# Substitutions in a nanobody against a Halapricum transcriptional regulator

The target was an HTH-domain transcriptional regulator from Halapricum desulfuricans.

Target sequence: MPQSFQEVAAAEPDPDQALAIVFGLNGSERTAYAALCESDEPMSVQELADELDCALTTAYRIVDTLEAHRLVESKIIRDSTCQRSVYEAADPAVVAERMEAQVDQAYTDCRNAVETFATDPVADCGLFESGDRK

Starting nanobody, numbered sequentially along the chain: QVQLQESGGGLVQAGGSLRLSCAASGNLSGLDDMGWYRQAPGKERELVAGILNDGLPLYADSVKGRFTISRDNAKNTVYLQMNSLKPEDTAVYYCAVKLLLRDGDGRTAYYWGQGTQVTVSS

In silico complex, binder last:
Amino acid sequence: MPQSFQEVAAAEPDPDQALAIVFGLNGSERTAYAALCESDEPMSVQELADELDCALTTAYRIVDTLEAHRLVESKIIRDSTCQRSVYEAADPAVVAERMEAQVDQAYTDCRNAVETFATDPVADCGLFESGDRK
Amino acid sequence: QVQLQESGGGLVQAGGSLRLSCAASGNLSGLDDMGWYRQAPGKERELVAGILNDGLPLYADSVKGRFTISRDNAKNTVYLQMNSLKPEDTAVYYCAVKLLLRDGDGRTAYYWGQGTQVTVSS
């Protein structure tokens, strides 16, 4: 469920909650991101599924979501006879910059909507100024 | 660019079988996962089956044991064998391929087929 501004302001969000607020990540997705951040090496989708104790298809969908938000990067690695995809967390500083930009844009949009509210000709019940506007 | 040629859809009775195929061509540099998604009317597109670059298959719970995915890397073709079909499998099935973009900061791109209708009558 989307959070209202009042709920967000009252919650004093920490970095984990910032991911939920900015990107809409659920708990499993945030846990997966944290596991990738803490890992010394990039992880395959099978390794992530094992770490999270979840089905392979679940880990795959989580990685897709994280990729869509550019929170993880994929690489193809090769060993002697095969190649496989592995995933690592994007640089937290880069992620933080993008989150800041999204917050700034949301603030600007909300402020513009608030300013427009007083000039919107919401006719009808007499709660607004009578006669001419202003 | 990447072209996807799908075939194998159609109308089948419940309990029947169909085999979908999808051949990828064009600039396949960075080709990674291949798979099948489906979308029924009024529903979101969902992953049906995927096959990873290393050959590891994955399946949605609703199709496990009934569907089998495979790929032929020499032909860049992915197949979906669909057995024991149910009316709930009725959907448009989309071939998808995922490419790792070179110099794209680990970014990927999805390419989609035009979709093929699978209709399972009761």
């Amino acid at each position: 469920m989307p959070q209202s501004f009042q709920e967000v302001a009252a919650a004093e969000p920490d970095p984990d909650q910032a991911l939920a607020i900015v990107f809409g990540l659920n708990g499993s997705e945030r846990t997966a991101y944290a596991a990738l951040c803490e890992s010394d090496e990039p992880m395959s989708v099978q390794e992530l599924a094992d770490e999270l104790d979840c089905a392979l298809t679940t880990a795959y969908r989580i990685v897709d979501t994280l990729e869509a938000h550019r929170l993880v990067e994929s690489k193809i690695i090769r060993d002697s006879t095969c190649q496989r995809s592995v995933y690592e967390a994007a640089d937290p500083a880069v992620v933080a910059e993008r989150m800041e930009a999204q917050v700034d844009q949301a603030y600007t949009d909300c402020r513009n909507a608030v300013e427009t509210f007083a000039t919107d000709p919401v006719a009808d019940c007499g709660l607004f100024e009578s006669g001419d506007r202003k | 660019q990447v072209q996807l040629q799908e075939s194998g859809g159609g109308l089948v009775q419940a309990g029947g079988s169909l085999r979908l195929s999808c051949a990828a061509s064009g600039n396949l540099s960075g080709l990674d996962d291949m798979g099948w998604y489906r979308q029924a009317p009024g529903k979101e597109r969902e992953l049906v089956a995927g096959i990873l670059n290393d050959g590891l298959p994955l399946y949605a719970d609703s199709v496990k044991g009934r569907f089998t995915i495979s790929r032929d890397n020499a032909k860049n073709t992915v197949y979906l064998q669909m057995n024991s079909l149910k009316p709930e499998d009725t959907a448009v099935y989309y071939c998808a391929v995922k490419l790792l973009l070179r110099d794209g900061d680990g970014r990927t791109a999805y390419y989609w087929g035009q979709g093929t209708q699978v209709t399972v009558s009761s």

All structures and outcomes below were computed, and none was tested by experiment.

## 1. G30N

G30N, in CDR1, came out about level with the starting nanobody in the prediction. Gly30 had only grazed target Ile76, and asparagine added a similarly faint contact with target Arg78. The amide found no firm partner, and the starting design remained the parent.

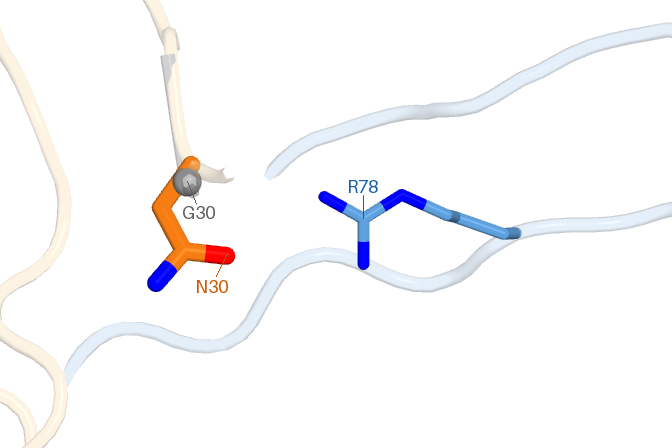
G30N near target Arg78, with the old side chain in gray, the new one in orange and the target in blue. Here and below, any dashes link polar atoms that lie close in one sampled model; a bond that most other predictions lack is treated as absent in the text.

## 2. S29H, D32E and P57L

S29H and D32E in CDR1, with P57L in CDR2, gave a better predicted binder. Position 29 made no steady target contact before or after, and position 57 still only brushed target Leu56. Asp32 had hydrogen-bonded to target Ser85, whereas Glu32 had no consistent partner. Binder Asn53 bonded to Ser85 instead, giving up target Gln83, and binder Leu58 lost its contact with target Thr57.

These exchanges did not clearly explain the gain or single out one substitution. All three were carried forward.

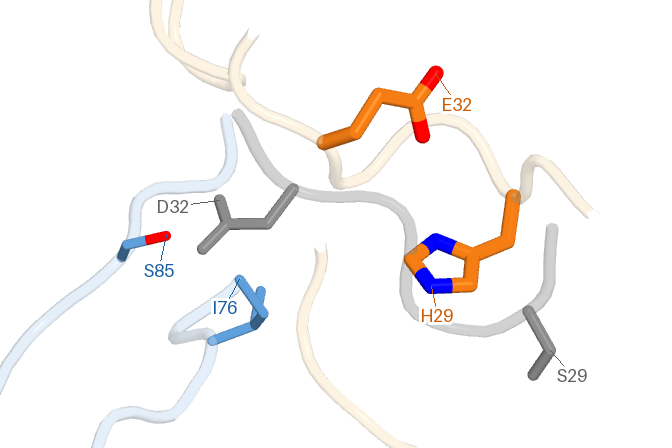
D32E and S29H, with target Ile76 and Ser85.

## 3. L58R and Y110F

The variant with L58R and Y110F came out far behind the parent in the prediction and could not be placed reliably on the target. In CDR2, Leu58 had rested against target Leu56 and Tyr60, a greasy helical surface poorly suited to a charge. In CDR3, Tyr110 had hydrogen-bonded to target Asp64, and phenylalanine lacks the hydroxyl for that. Either change could have been responsible.

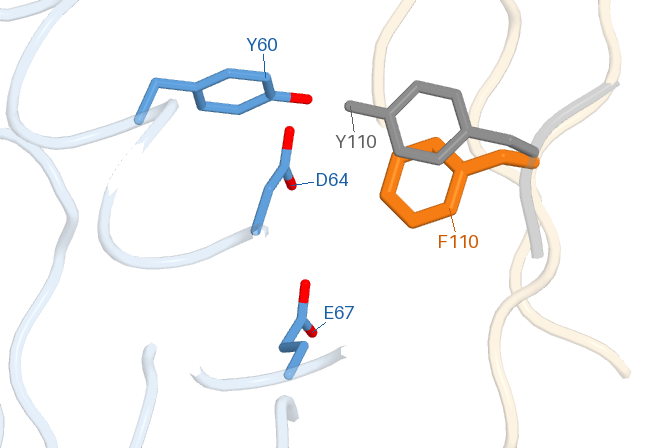
Y110F laid onto the parent's pose, with target Tyr60, Asp64 and Glu67.

## 4. L58M and Y110K

L58M with Y110K made a much poorer predicted binder, again with no dependable placement. Methionine kept position 58 hydrophobic, and lysine could in principle have paired with target Asp64. Perhaps these flexible chains could not replace the shape of leucine or the tyrosine ring, though the two effects were not separated.

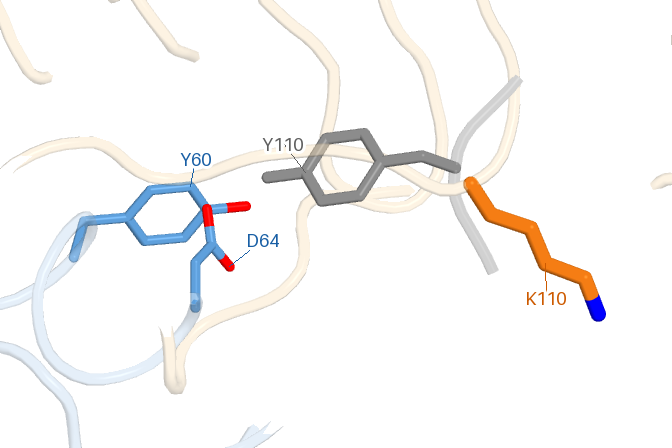
Y110K laid onto the parent's pose, with target Tyr60 and Asp64.

## 5. D54Y, T108N and Y110N

The prediction put D54Y, T108N and Y110N together far behind the parent and left the docking uncertain. In CDR2, Asp54 had lain against target Arg84, where a small acid probably fitted better than a bulky ring. Thr108 had only skimmed target Glu67 and Ser74, while Asn110 may have been too short to reach target Asp64. Every variant lacking Tyr110 had fared badly, but always alongside other changes.

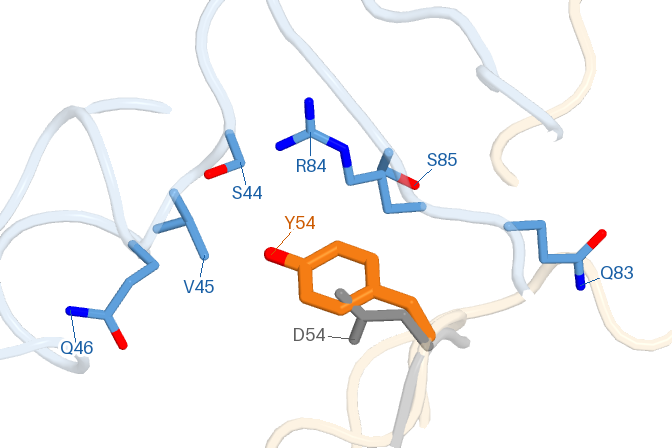
D54Y overlaid on the parent's pose, with target residues including Gln83, Arg84 and Ser85.

## 6. L56R and Y59F

Combining L56R and Y59F in CDR2 produced a far poorer predicted binder with no well-defined complex. The binder's Leu56 had nestled against the target's Leu56, while Tyr59 had made only slight contact with target Thr57. Putting a charge into the leucine pair seemed the likelier cause, although the missing hydroxyl could have contributed.

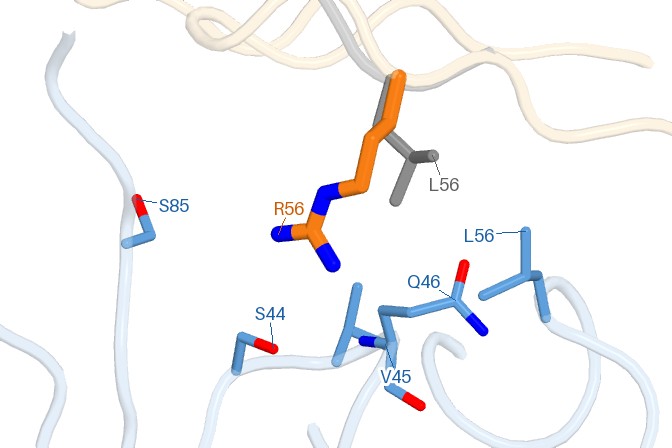
L56R overlaid on the parent's pose, with target residues including Val45, Gln46 and Leu56.

## 7. L52F, L57Q and R107E

With L52F, L57Q and R107E, the nanobody fell far behind in the prediction and had no reliable orientation. Arg107 in CDR3 had sat close to target Arg70, so reversing its charge might have relieved a repulsion. In CDR2, however, Leu52 had packed against target Tyr60, where phenylalanine may have been too large, and the peripheral Leu57 had become polar. Any benefit at 107 was hidden.

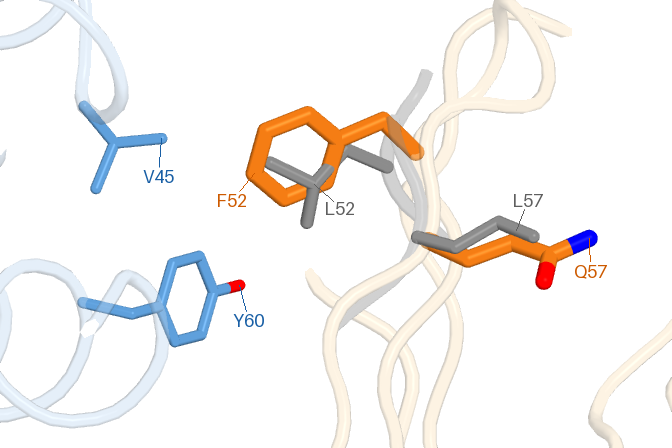
L52F and L57Q laid onto the parent's pose, with target Val45 and Tyr60.

## 8. L57N, L58A and G106A

L57N, L58A and G106A yielded a much poorer predicted binder whose position was unresolved. Leu57 had touched the target only lightly, but alanine at 58 removed most of the side chain that had covered target Leu56 and Tyr60. Gly106 in CDR3 had formed a main-chain hydrogen bond with the backbone of target Ser74, in a strand, and even a methyl group might have disturbed that geometry.

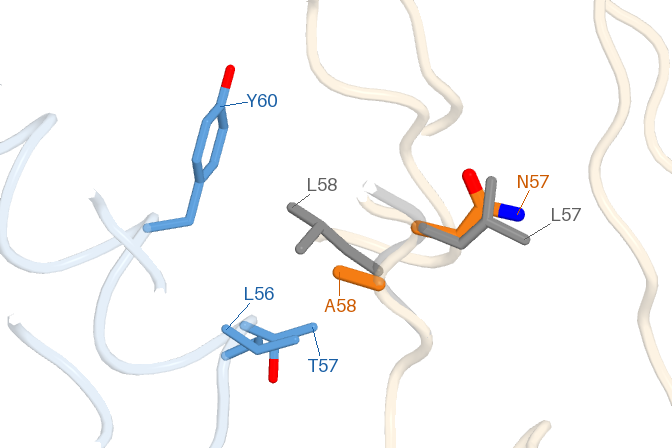
L58A and L57N laid onto the parent's pose, with target Leu56, Thr57 and Tyr60.

## 9. G30N

G30N, now made in the parent from variant 2, came out far behind in the prediction, without a trustworthy pose. Gly30 had merely brushed target Gln83, so contacts did not explain the loss. Since the same substitution had been neutral in the starting design, the altered CDR1 may have come to depend on glycine's backbone freedom.

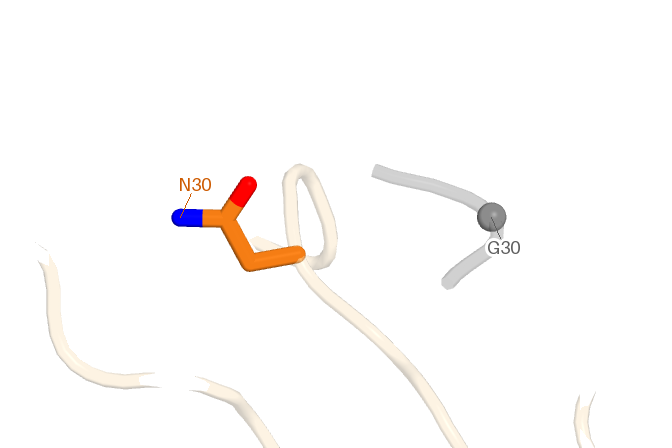
G30N laid onto the parent's pose, with no target residue close enough to draw.

## 10. R102P

R102P alone, in CDR3, made a far better predicted binder and became the new parent. Neither arginine nor proline contacted the target steadily. Elsewhere, binder Glu32 gained a hydrogen bond to target Ser74 and packing against Ile76, despite approaching the like charge of target Glu67. Proline restricts the backbone and may have held CDR3 in a favorable shape, though removing arginine's charge could also have mattered.

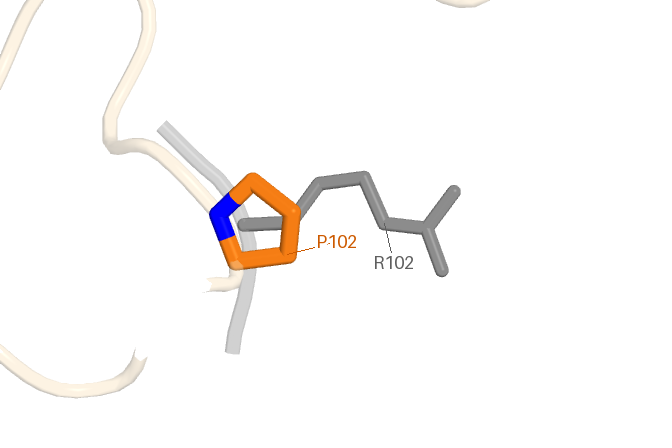
R102P, with no target residue close enough to draw.

## 11. L57Y and K98E

L57Y with K98E landed far behind the new parent in the prediction, and no credible complex emerged. Leu57 had been marginal to the interface, but Lys98 in CDR3 had formed salt bridges with Asp64 and Glu67 on the target helix. Glutamate would turn that attraction into repulsion, making K98E the stronger suspect.

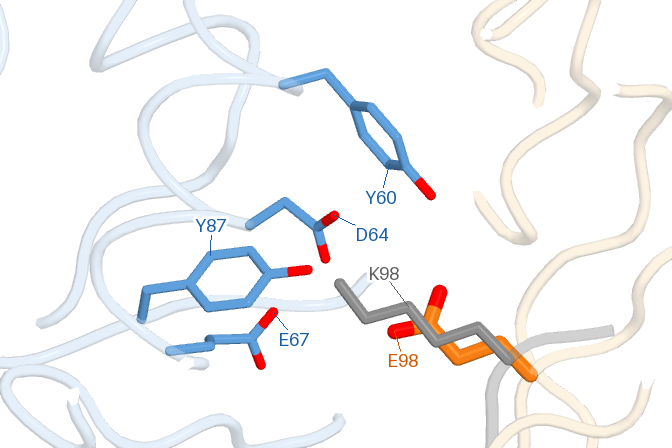
K98E overlaid on the parent's pose, with target Tyr60, Asp64, Glu67 and Tyr87.

## 12. L52N, N53Y and L58Y

The CDR2 substitutions L52N, N53Y and L58Y gave a far poorer predicted binder that could not be docked with confidence. Both leucines had leaned on target Tyr60. Asn53 had fitted against target Gln83 and Arg84 while hydrogen-bonding to the backbone and side chain of Ser85. A polar residue at 52 and large rings at 53 and 58 plausibly disrupted both patches.

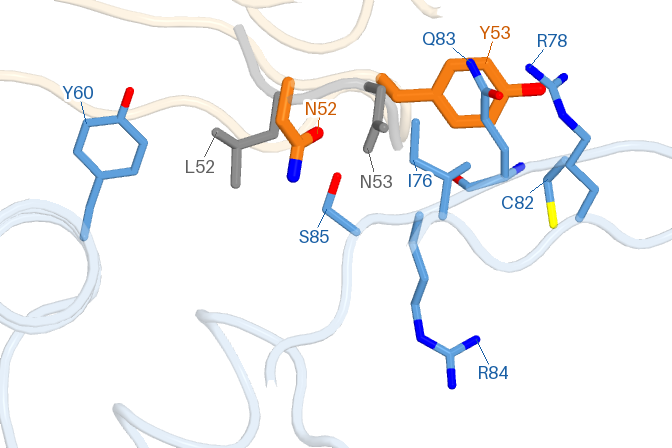
N53Y and L52N overlaid on the parent's pose, with target residues including Tyr60, Gln83, Arg84 and Ser85.

## 13. D33F and D105S

D33F in CDR1 and D105S in CDR3 came out ahead in the prediction, and both were kept. Asp33 had touched and hydrogen-bonded to target Tyr60. Phe33 retained only the packing, while binder Lys98 gained both kinds of contact with that tyrosine.

An aromatic neighbor probably suited Tyr60 better than a carboxylate did. However, D105S also removed a negative charge from a position grazing target Glu73, so the credit could not be assigned.

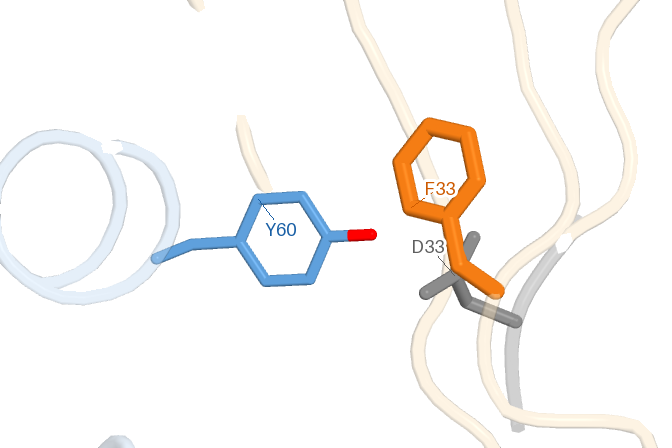
D33F beside target Tyr60.

## 14. E32L, F33N and L100I

E32L, F33N and L100I made a much poorer predicted binder, although its contacts could still be read. In the parent, Glu32 had hydrogen-bonded to target Ser74, Ser85 and Tyr87; leucine could only rest against Ser74 and Ile76. Asn33 bonded to target Tyr60 while binder Lys98 lost its bond there, and binder Asn53 let go of target Arg84 and the Ser85 backbone.

Ile100 preserved leucine's contacts with target Ser74, Lys75 and Ile76, so the lost polar network was the more plausible explanation.

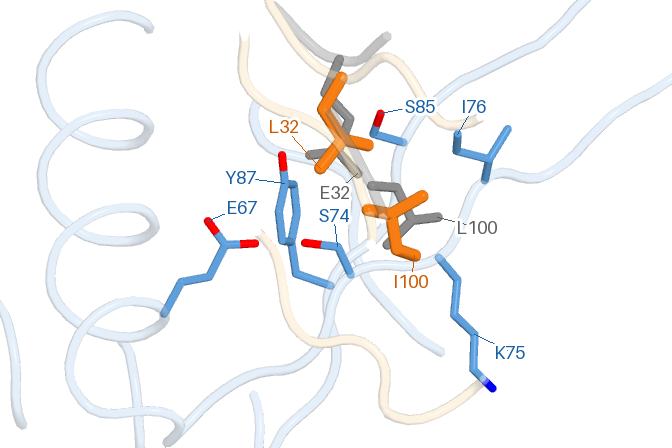
E32L and L100I, with target Glu67, Ser74, Lys75, Ile76, Ser85 and Tyr87.

## 15. K98R

K98R by itself fell far behind the parent in the prediction and left no settled pose. Lys98 had bridged target Asp64 and Glu67 while packing against and hydrogen-bonding to Tyr60. Arginine kept the positive charge, so charge alone was evidently insufficient; its broad guanidinium group may not have fitted where lysine's compact amine had.

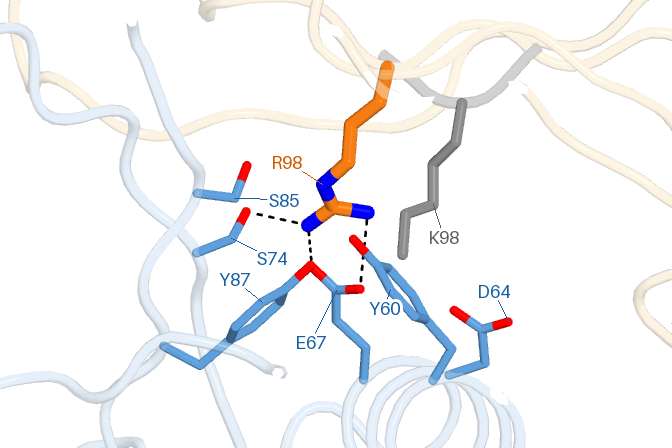
K98R laid onto the parent's pose, with target residues including Tyr60, Asp64 and Glu67.

## The final design and what the predictions favored

Variant 13 was the best overall, a far better predicted binder than the start, with a confidently modelled interface. It carried S29H, D32E, D33F, P57L, R102P and D105S.

Final sequence: QVQLQESGGGLVQAGGSLRLSCAASGNLHGLEFMGWYRQAPGKERELVAGILNDGLLLYADSVKGRFTISRDNAKNTVYLQMNSLKPEDTAVYYCAVKLLLPDGSGRTAYYWGQGTQVTVSS

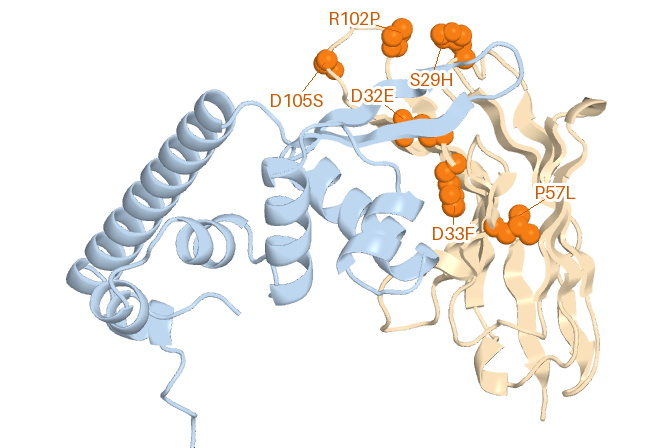
The final complex, with the target in pale blue, the binder in pale orange and side chains that differ from the start as orange spheres.

Along the target helix, the predictions favored hydrophobic cover: binder Phe33, Leu52, Leu58 and framework Leu47 around target Tyr60, and binder Leu56 and Leu58 against target Leu56. The target's acidic Asp64 and Glu67 were best met by lysine at binder position 98, supported by hydrogen bonds from Tyr110 and Thr108.

On the target strands, they favored hydrogen-bonding side chains at binder positions 32 and 53, an aliphatic one at 100, and the backbone bond from Gly106. Proline at 102 helped without steady target contact.

The clearest things to avoid were arginine at 98 and, once variant 2's substitutions were present, asparagine at 30. The predictions also disfavored an acid at 98, leucine at 32, and replacing Tyr110 or the leucines at 52, 56 and 58, although that evidence came only from combined substitutions.